The target is the protein component of ribonuclease P from the Bacteroidota/Chlorobiota group: MILRGKDNFTRIFSEARPVYGKQIDMRYIFFDDPAEGFKIAFIAGKKTGKAARRNRIKRLMREAYRLNRHNLEKSVAESGVGFHGALIARRSDTSYKTVEQDIIKLLDRAAKDPILAGAGQ

The starting design is a 90-residue minibinder: QNIYSKLKKLAKEFVKEHIGFYMLIIIILVEVLGETVEEARKEVIEELAPMLLEEVPGFDKKEVEKVIDEILKPIMEIVEKFLKKAEEEQ

Modelled complex:
Amino acid sequence: MILRGKDNFTRIFSEARPVYGKQIDMRYIFFDDPAEGFKIAFIAGKKTGKAARRNRIKRLMREAYRLNRHNLEKSVAESGVGFHGALIARRSDTSYKTVEQDIIKLLDRAAKDPILAGAGQ
Amino acid sequence: QNIYSKLKKLAKEFVKEHIGFYMLIIIILVEVLGETVEEARKEVIEELAPMLLEEVPGFDKKEVEKVIDEILKPIMEIVEKFLKKAEEEQ
Repeated sequence: MILRGKDNFTRIFSEARPVYGKQIDMRYIFFDDPAEGFKIAFIAGKKTGKAARRNRIKRLMREAYRLNRHNLEKSVAESGVGFHGALIARRSDTSYKTVEQDIIKLLDRAAKDPILAGAGQ
Repeated sequence: QNIYSKLKKLAKEFVKEHIGFYMLIIIILVEVLGETVEEARKEVIEELAPMLLEEVPGFDKKEVEKVIDEILKPIMEIVEKFLKKAEEEQ
């Protein structure tokens, strides 16, 4: 546990790849071991608002992800790698349309990450 | 107590399976969003507990949270030390 956790932590800290949208950011890391699975989180920091507002923006991000996840999940699966990522709201005073536009672009950029093209071989 | 020993064993396996993912979440909460390590730990417990509870339906949410918290505490100490070292290497 300790040794495995330390190795993963070092990789996450040094290798997480930032991608920036207008109001939503994304960070993710790929793992050579597909046993790490496909996992994604929806995060709103305390500065974005009170609990109800943070829960709302998380819900909007989950819905936008659910509707637009196919290409990213397919690319990761075809490449045979693990994927851990996060979508991070920088504000909570925004519309679903704006959230979805950011998330579509962020997921598209992640799906096209050069590591996925090289890892699939 | 044998029941709690089984819960602790299952919780350890569950944490092991998911710890890499939640370390990413902790790093983001602390380094990107400015939360304390303690705040990040509580948020991770709140995310993990429902997932584990689905595997151990005989326990309530607070029991599961307490067991996860006990398992996470020494891991969070390691995470905190690593975050401090990483800041010094910048």

The site spans a target helix bearing Phe9, Ile12 and Phe13, and strands bearing Ala41, Ile43, His84 and Ile88, along with the basic residues Arg27, Lys39 and Lys46. The binder lays helix 1 across both regions, while its helix 3 also meets the target's phenylalanines. All structures here are computed, and every effect on binding comes from a calculated interface score rather than a measurement. Each mutant is made from the best design so far, called the template.

What happens with I27Q, which puts a polar amide where binder Ile27, on helix 1, touches target Phe9, Ile12 and Phe13? Predicted affinity stays about level, and the template is unchanged. The glutamine keeps only Phe13 as a partner but forms a hydrogen bond to its backbone, which may offset the lost nonpolar contact.

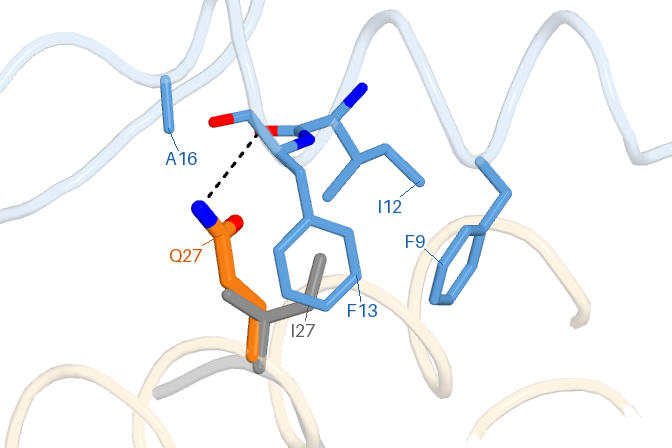
I27Q is shown with the old side chain gray, the new one orange, and target Phe9, Ile12, Phe13 and Ala16 blue. Only one of the repeated predictions is pictured each time, with dashes for its possible hydrogen bonds; only those that persist from model to model count as bonds in the text.

On helix 3, binder Ala86 also meets target Phe13, so what does the much larger side chain of A86Y do? The score hardly separates this mutant from the template, and alanine stays. Tyrosine touches the same phenylalanine and finds no other partner, so its bulk seems to add little.

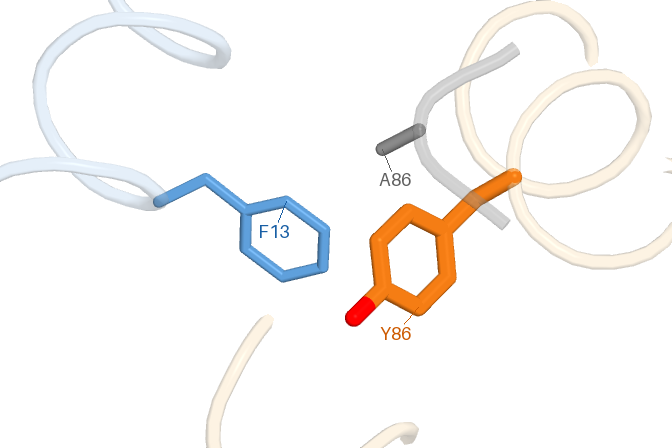
The A86Y edit appears beside target Phe13.

Near the end of helix 1, binder Val32 rests against target Arg27, and binder Leu33 against target Gly45 and Ile88. How do V32W and L33V fare together? Computed binding is about the same, and neither edit is kept. The tryptophan reaches target Pro18 as well as Arg27, while the shorter valine only grazes target Ile43, Gly45 and Ile88. A gain and a loss may cancel, though neither edit is tested alone.

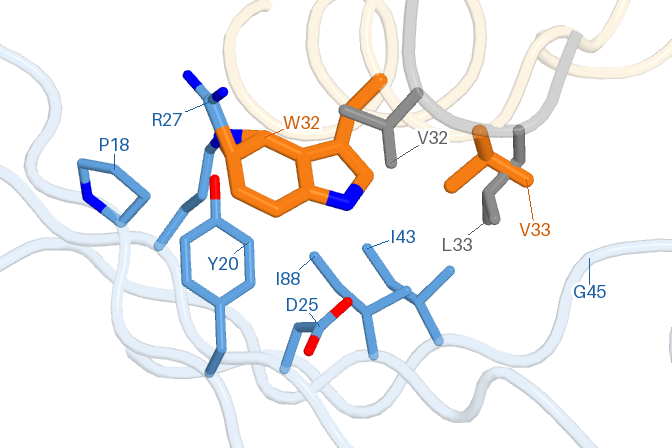
V32W and L33V are drawn with target residues including Pro18, Arg27, Ile43, Gly45 and Ile88.

Binder Phe21, on helix 1, lies over target Lys39, Ile40, Ala41 and His84, with a backbone hydrogen bond to the histidine. What comes of F21E, which brings a negative charge near that lysine? Predicted affinity falls, so phenylalanine stays. Glutamate scarcely reaches these residues. Elsewhere, binder Leu33 leaves target Gly45, and binder Glu43 gains a salt bridge to target Arg54. The likely cost is the loss of nonpolar cover over the strands.

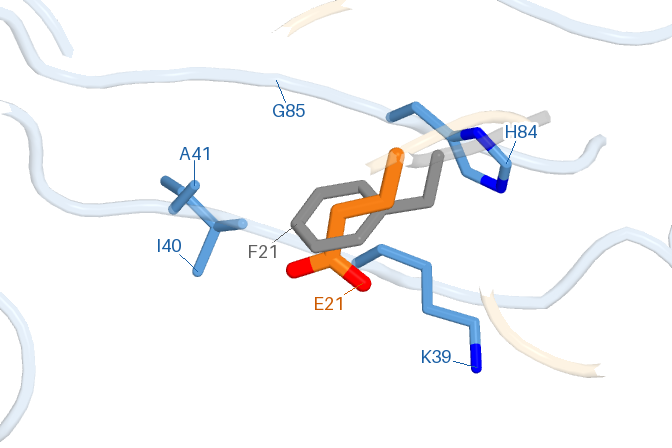
F21E is seen against target Lys39, Ile40, Ala41, His84 and Gly85.

Binder Ile25, on helix 1, touches target Ala41, while binder Ile78, on helix 3, has no steady partner. What follows from combining I25V and I78D? The mutant is superior by the score and becomes the template, carrying both edits forward. Val25 now meets target Ile43 instead, Asp78 has no steady contact in this model, and binder Glu43 loses its salt bridge to target Lys58. Valine may fit the strands better, or aspartate may suit a basic target, but the credit cannot be divided.

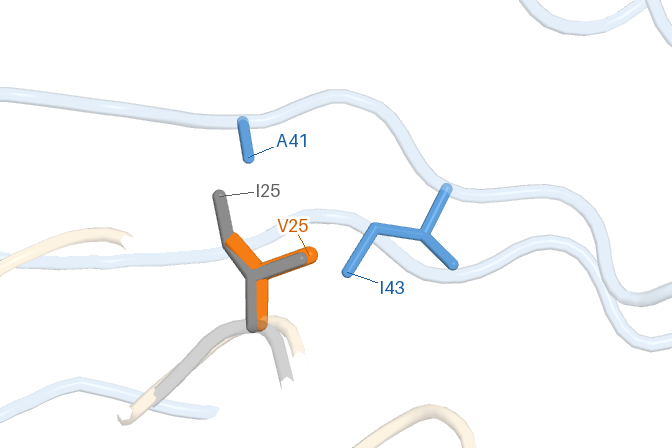
The I25V edit is shown with target Ala41 and Ile43.

How does the site respond to L24F, given that binder Leu24, on helix 1, sits against target Ile12, His84 and Gly85? The modelled interaction holds steady, and the template keeps leucine. The ring retains those partners and adds target Arg27, Ile29 and Ala86, but binder Val25 and Leu29 both lose target Ile43. Contact won in one place appears to be paid for in another.

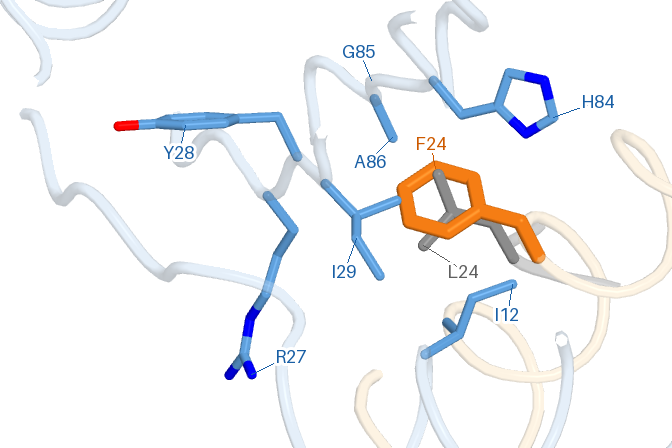
L24F sits among target Ile12, Arg27, Tyr28, Ile29, His84, Gly85 and Ala86.

What about I27Y, which places an aromatic ring where binder Ile27 meets target Phe9, Ile12 and Phe13? Computed binding goes up, and Tyr27 joins the template. It touches the same residues, while binder Met23 gains target Gly5 and Asn8, and binder Ile75 gains Gly5. Binder Glu35 loses a hydrogen bond to the backbone of target Lys46. A ring plausibly fits the target's phenylalanines better than isoleucine or glutamine does, and may settle the binder against that helix.

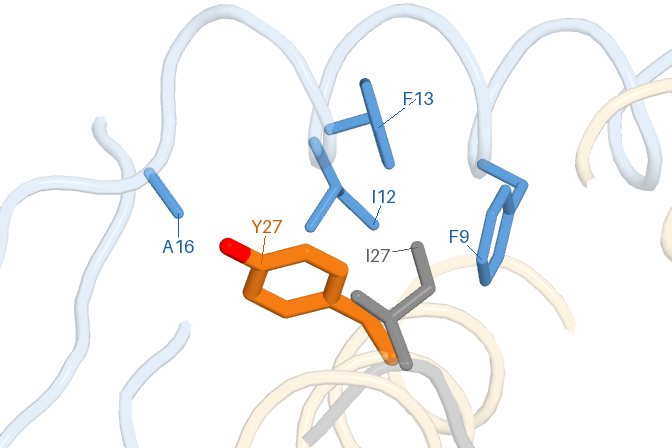
I27Y is pictured with target Phe9, Ile12, Phe13 and Ala16.

In the loop after helix 1, binder Glu35 lies against target Lys46. What does reversing its charge with E35R do? The result is a large predicted loss, and the edit is dropped. Arginine still touches Lys46 and even forms a hydrogen bond to the backbone of target Ala44. Placing a positive charge beside the lysine probably costs much more than that bond returns.

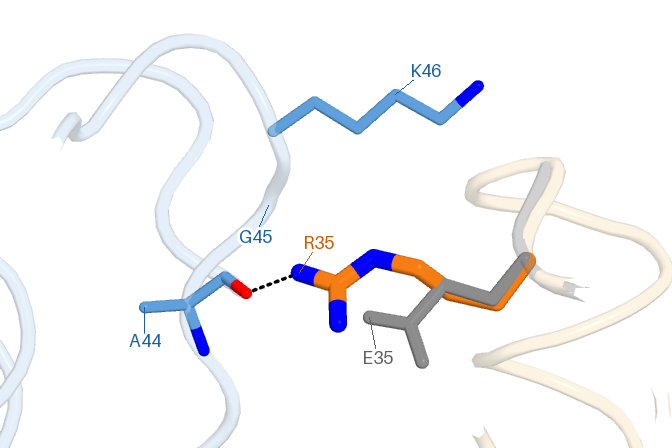
The view of E35R includes target Ala44, Gly45 and Lys46.

Suppose E35L removes the charge beside target Lys46, while F82R replaces the helix 3 ring that touches target Phe9, Thr10 and Phe13. Where does this mutant land? It is far inferior by the score, and the template stands. Leu35 has no steady contact, and Arg82 retains only Phe9. Binder Met23 loses target Gly5 and Asn8, and binder Tyr27 loses Phe9, although binder Glu47 gains a salt bridge to target Lys58. Both the missing acid and the disrupted aromatic cluster could contribute.

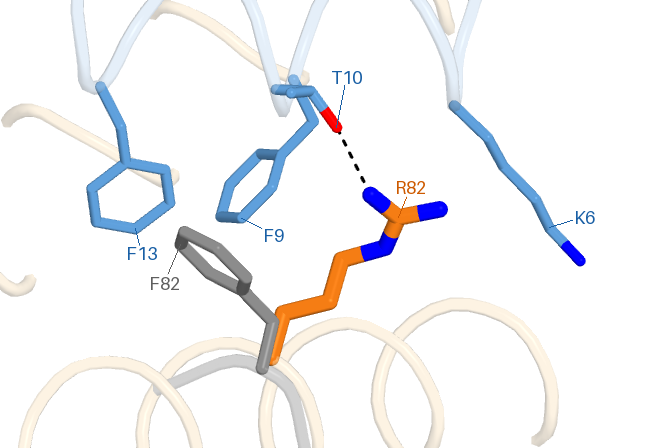
The F82R edit is drawn with target Lys6, Phe9, Thr10 and Phe13.

Binder Ile19, on helix 1, only brushes target Gly5 and Asn8. What is the effect of swapping it for its isomer with I19L? The modelled interaction gets weaker, so isoleucine remains. Leucine makes just a glancing contact with Asn8, and so small a change in contacts does not explain the result.

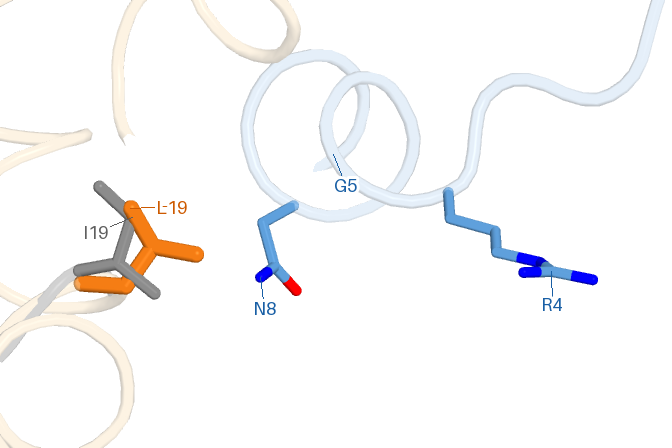
I19L appears near target Arg4, Gly5 and Asn8.

What if F82L, on its own, puts a smaller nonpolar side chain where binder Phe82 meets target Phe9, Thr10 and Phe13? Computed binding goes down, and the template keeps its ring. Leucine touches target Lys6 in place of those partners, and binder Ile75 loses target Gly5. Being hydrophobic is apparently not enough here, and the reach and flat face of phenylalanine probably matter.

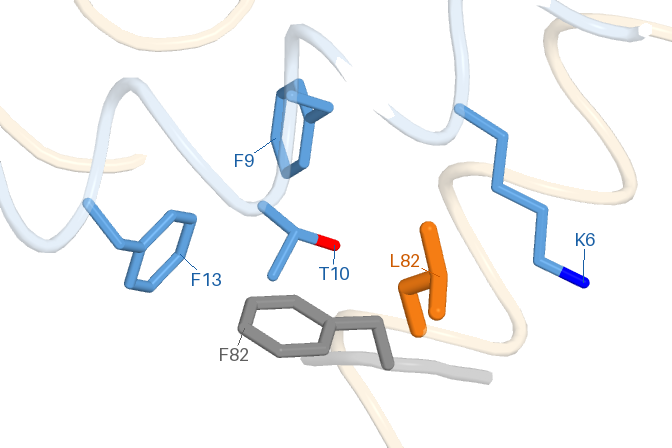
F82L is shown alongside target Lys6, Phe9, Thr10 and Phe13.

One turn earlier on helix 3, binder Val79 touches target Phe9. How does V79R compare? Predicted affinity falls sharply, and valine stays. Arginine still reaches Phe9, but binder Tyr27 loses that residue, binder Glu31 loses target Phe13, and binder Ile75 loses target Gly5. Binder Glu39 does pick up target Lys46. A long, charged side chain likely unsettles the nonpolar cluster around Phe9.

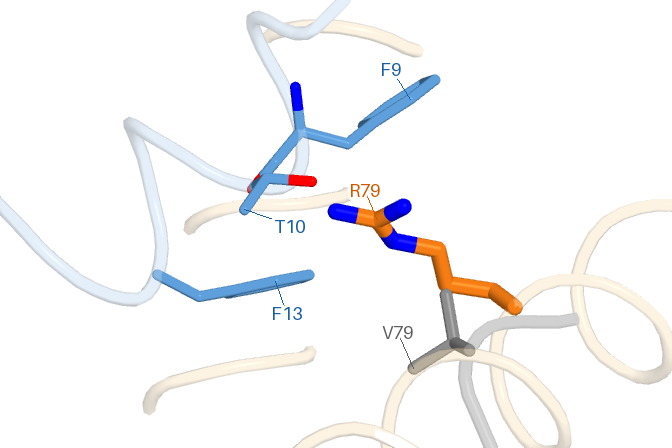
V79R is displayed with target Phe9, Thr10 and Phe13.

Binder Ile28, on helix 1, faces target Arg27, Ile43 and Ile88. What does trimming one carbon with I28V bring? It brings a predicted gain, and this mutant becomes the template. Valine keeps the same partners, and binder Val32 now reaches target Ile88 too. The smaller side chain may let the helix sit more snugly on the strands.

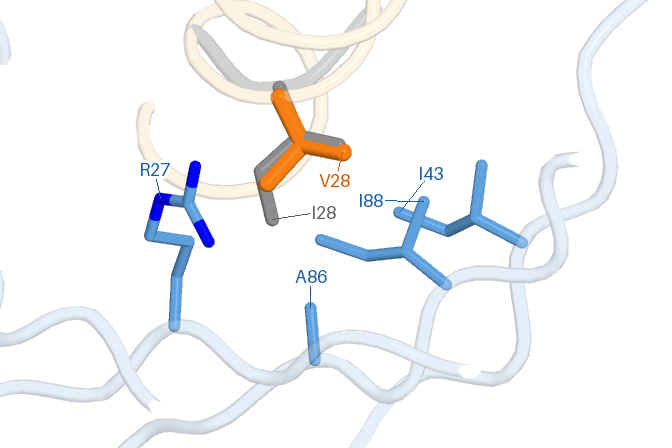
I28V is seen with target Arg27, Ile43, Ala86 and Ile88.

Next door, binder Leu29 makes only faint contact with target Ile43. What happens when L29K puts a charge there? Computed binding barely moves, and the edit is not kept. Lysine skims Ile43 just as lightly, while binder Glu43 loses contact with target Lys46. The position is probably peripheral enough for the charge to stay in water.

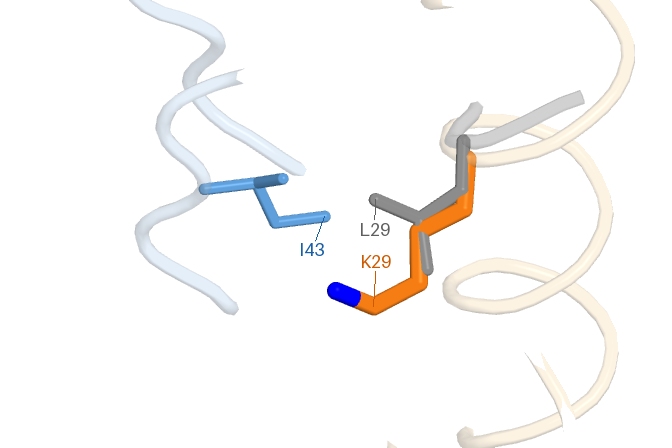
The L29K edit is pictured next to target Ile43.

How does F21L fare, with leucine replacing the binder ring that covers target Lys39, Ile40, Ala41 and His84? Predicted affinity is essentially unchanged, and the template retains Phe21. Leucine keeps all but His84. Binder Glu17 gains a backbone hydrogen bond to target Lys39, binder Leu24 reaches target Ala86, and binder Glu47 pairs with target Lys58, while binder Val32 loses target Ile88. Set beside F21E, this suggests that nonpolar character matters more here than aromaticity.

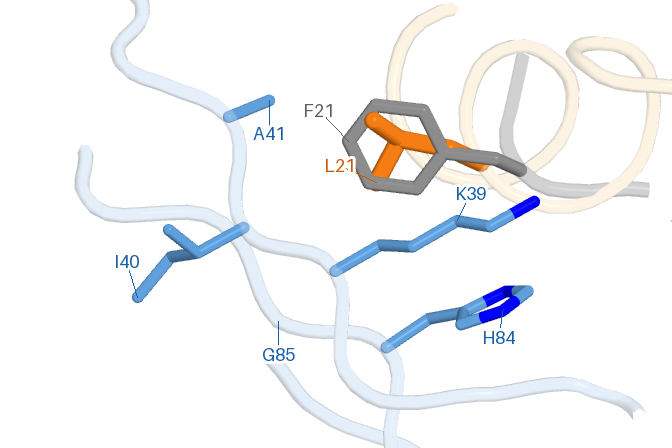
F21L is drawn against target Lys39, Ile40, Ala41, His84 and Gly85.

What does I19H do, putting a polar ring where binder Ile19 lightly touches target Gly5 and Asn8? The modelled interaction gets much weaker, and the template is unchanged. Histidine lies against Asn8 and forms a hydrogen bond to it, and binder Glu17 and His18 gain contacts with target Lys39. However, binder Val32, Glu43 and Ile75 lose target Ile88, Lys46 and Gly5, respectively. Since leucine also gives a predicted loss, isoleucine's shape may help seat the binder, though its own contacts do not show how.

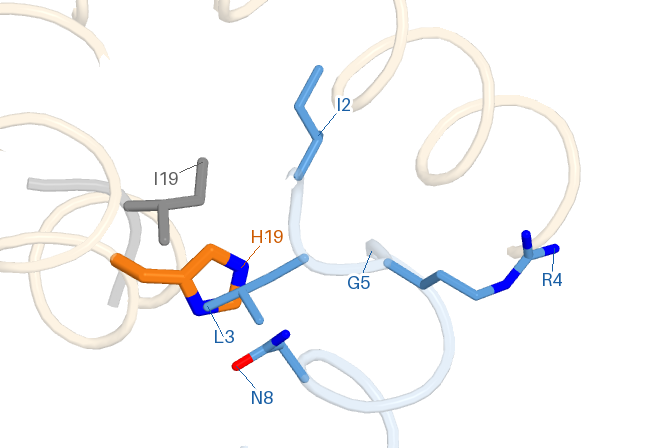
I19H appears with target Ile2, Leu3, Arg4, Gly5 and Asn8.

The best design overall carries I25V, I27Y, I28V and I78D, has a confidently predicted interface, and is far superior to the start by the score: QNIYSKLKKLAKEFVKEHIGFYMLVIYVLVEVLGETVEEARKEVIEELAPMLLEEVPGFDKKEVEKVIDEILKPIMEDVEKFLKKAEEEQ

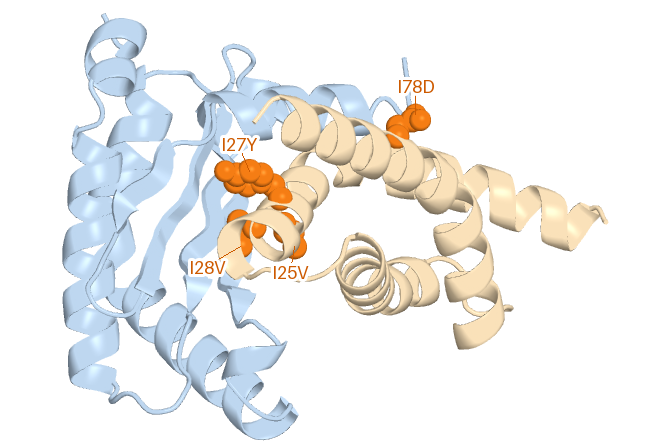
The whole final complex shows the target in pale blue and the binder in pale orange, with side chains that differ from the start as orange spheres.

The predictions favor a binder that surrounds target Phe9 and Phe13 with aromatic and nonpolar side chains: tyrosine at binder position 27, phenylalanine at 82 and a compact valine at 79. Over the target's strands, they favor phenylalanine or leucine at binder position 21 and valine at 28. Binder Val25 and Asp78 are supported only as a pair, with the aspartate touching target Lys6 in the final model. Near target Lys46, they favor keeping the acid of binder Glu35, and binder Glu43 ends up in a salt bridge with the same lysine.

The predictions argue against arginine at binder positions 35 and 79, glutamate at 21, giving up the ring at 82, and replacing Ile19 with leucine or histidine. Extra bulk at binder positions 24 and 86 brings no computed benefit, and a new hydrogen bond does not ensure a predicted gain when charge or the surrounding fit suffers.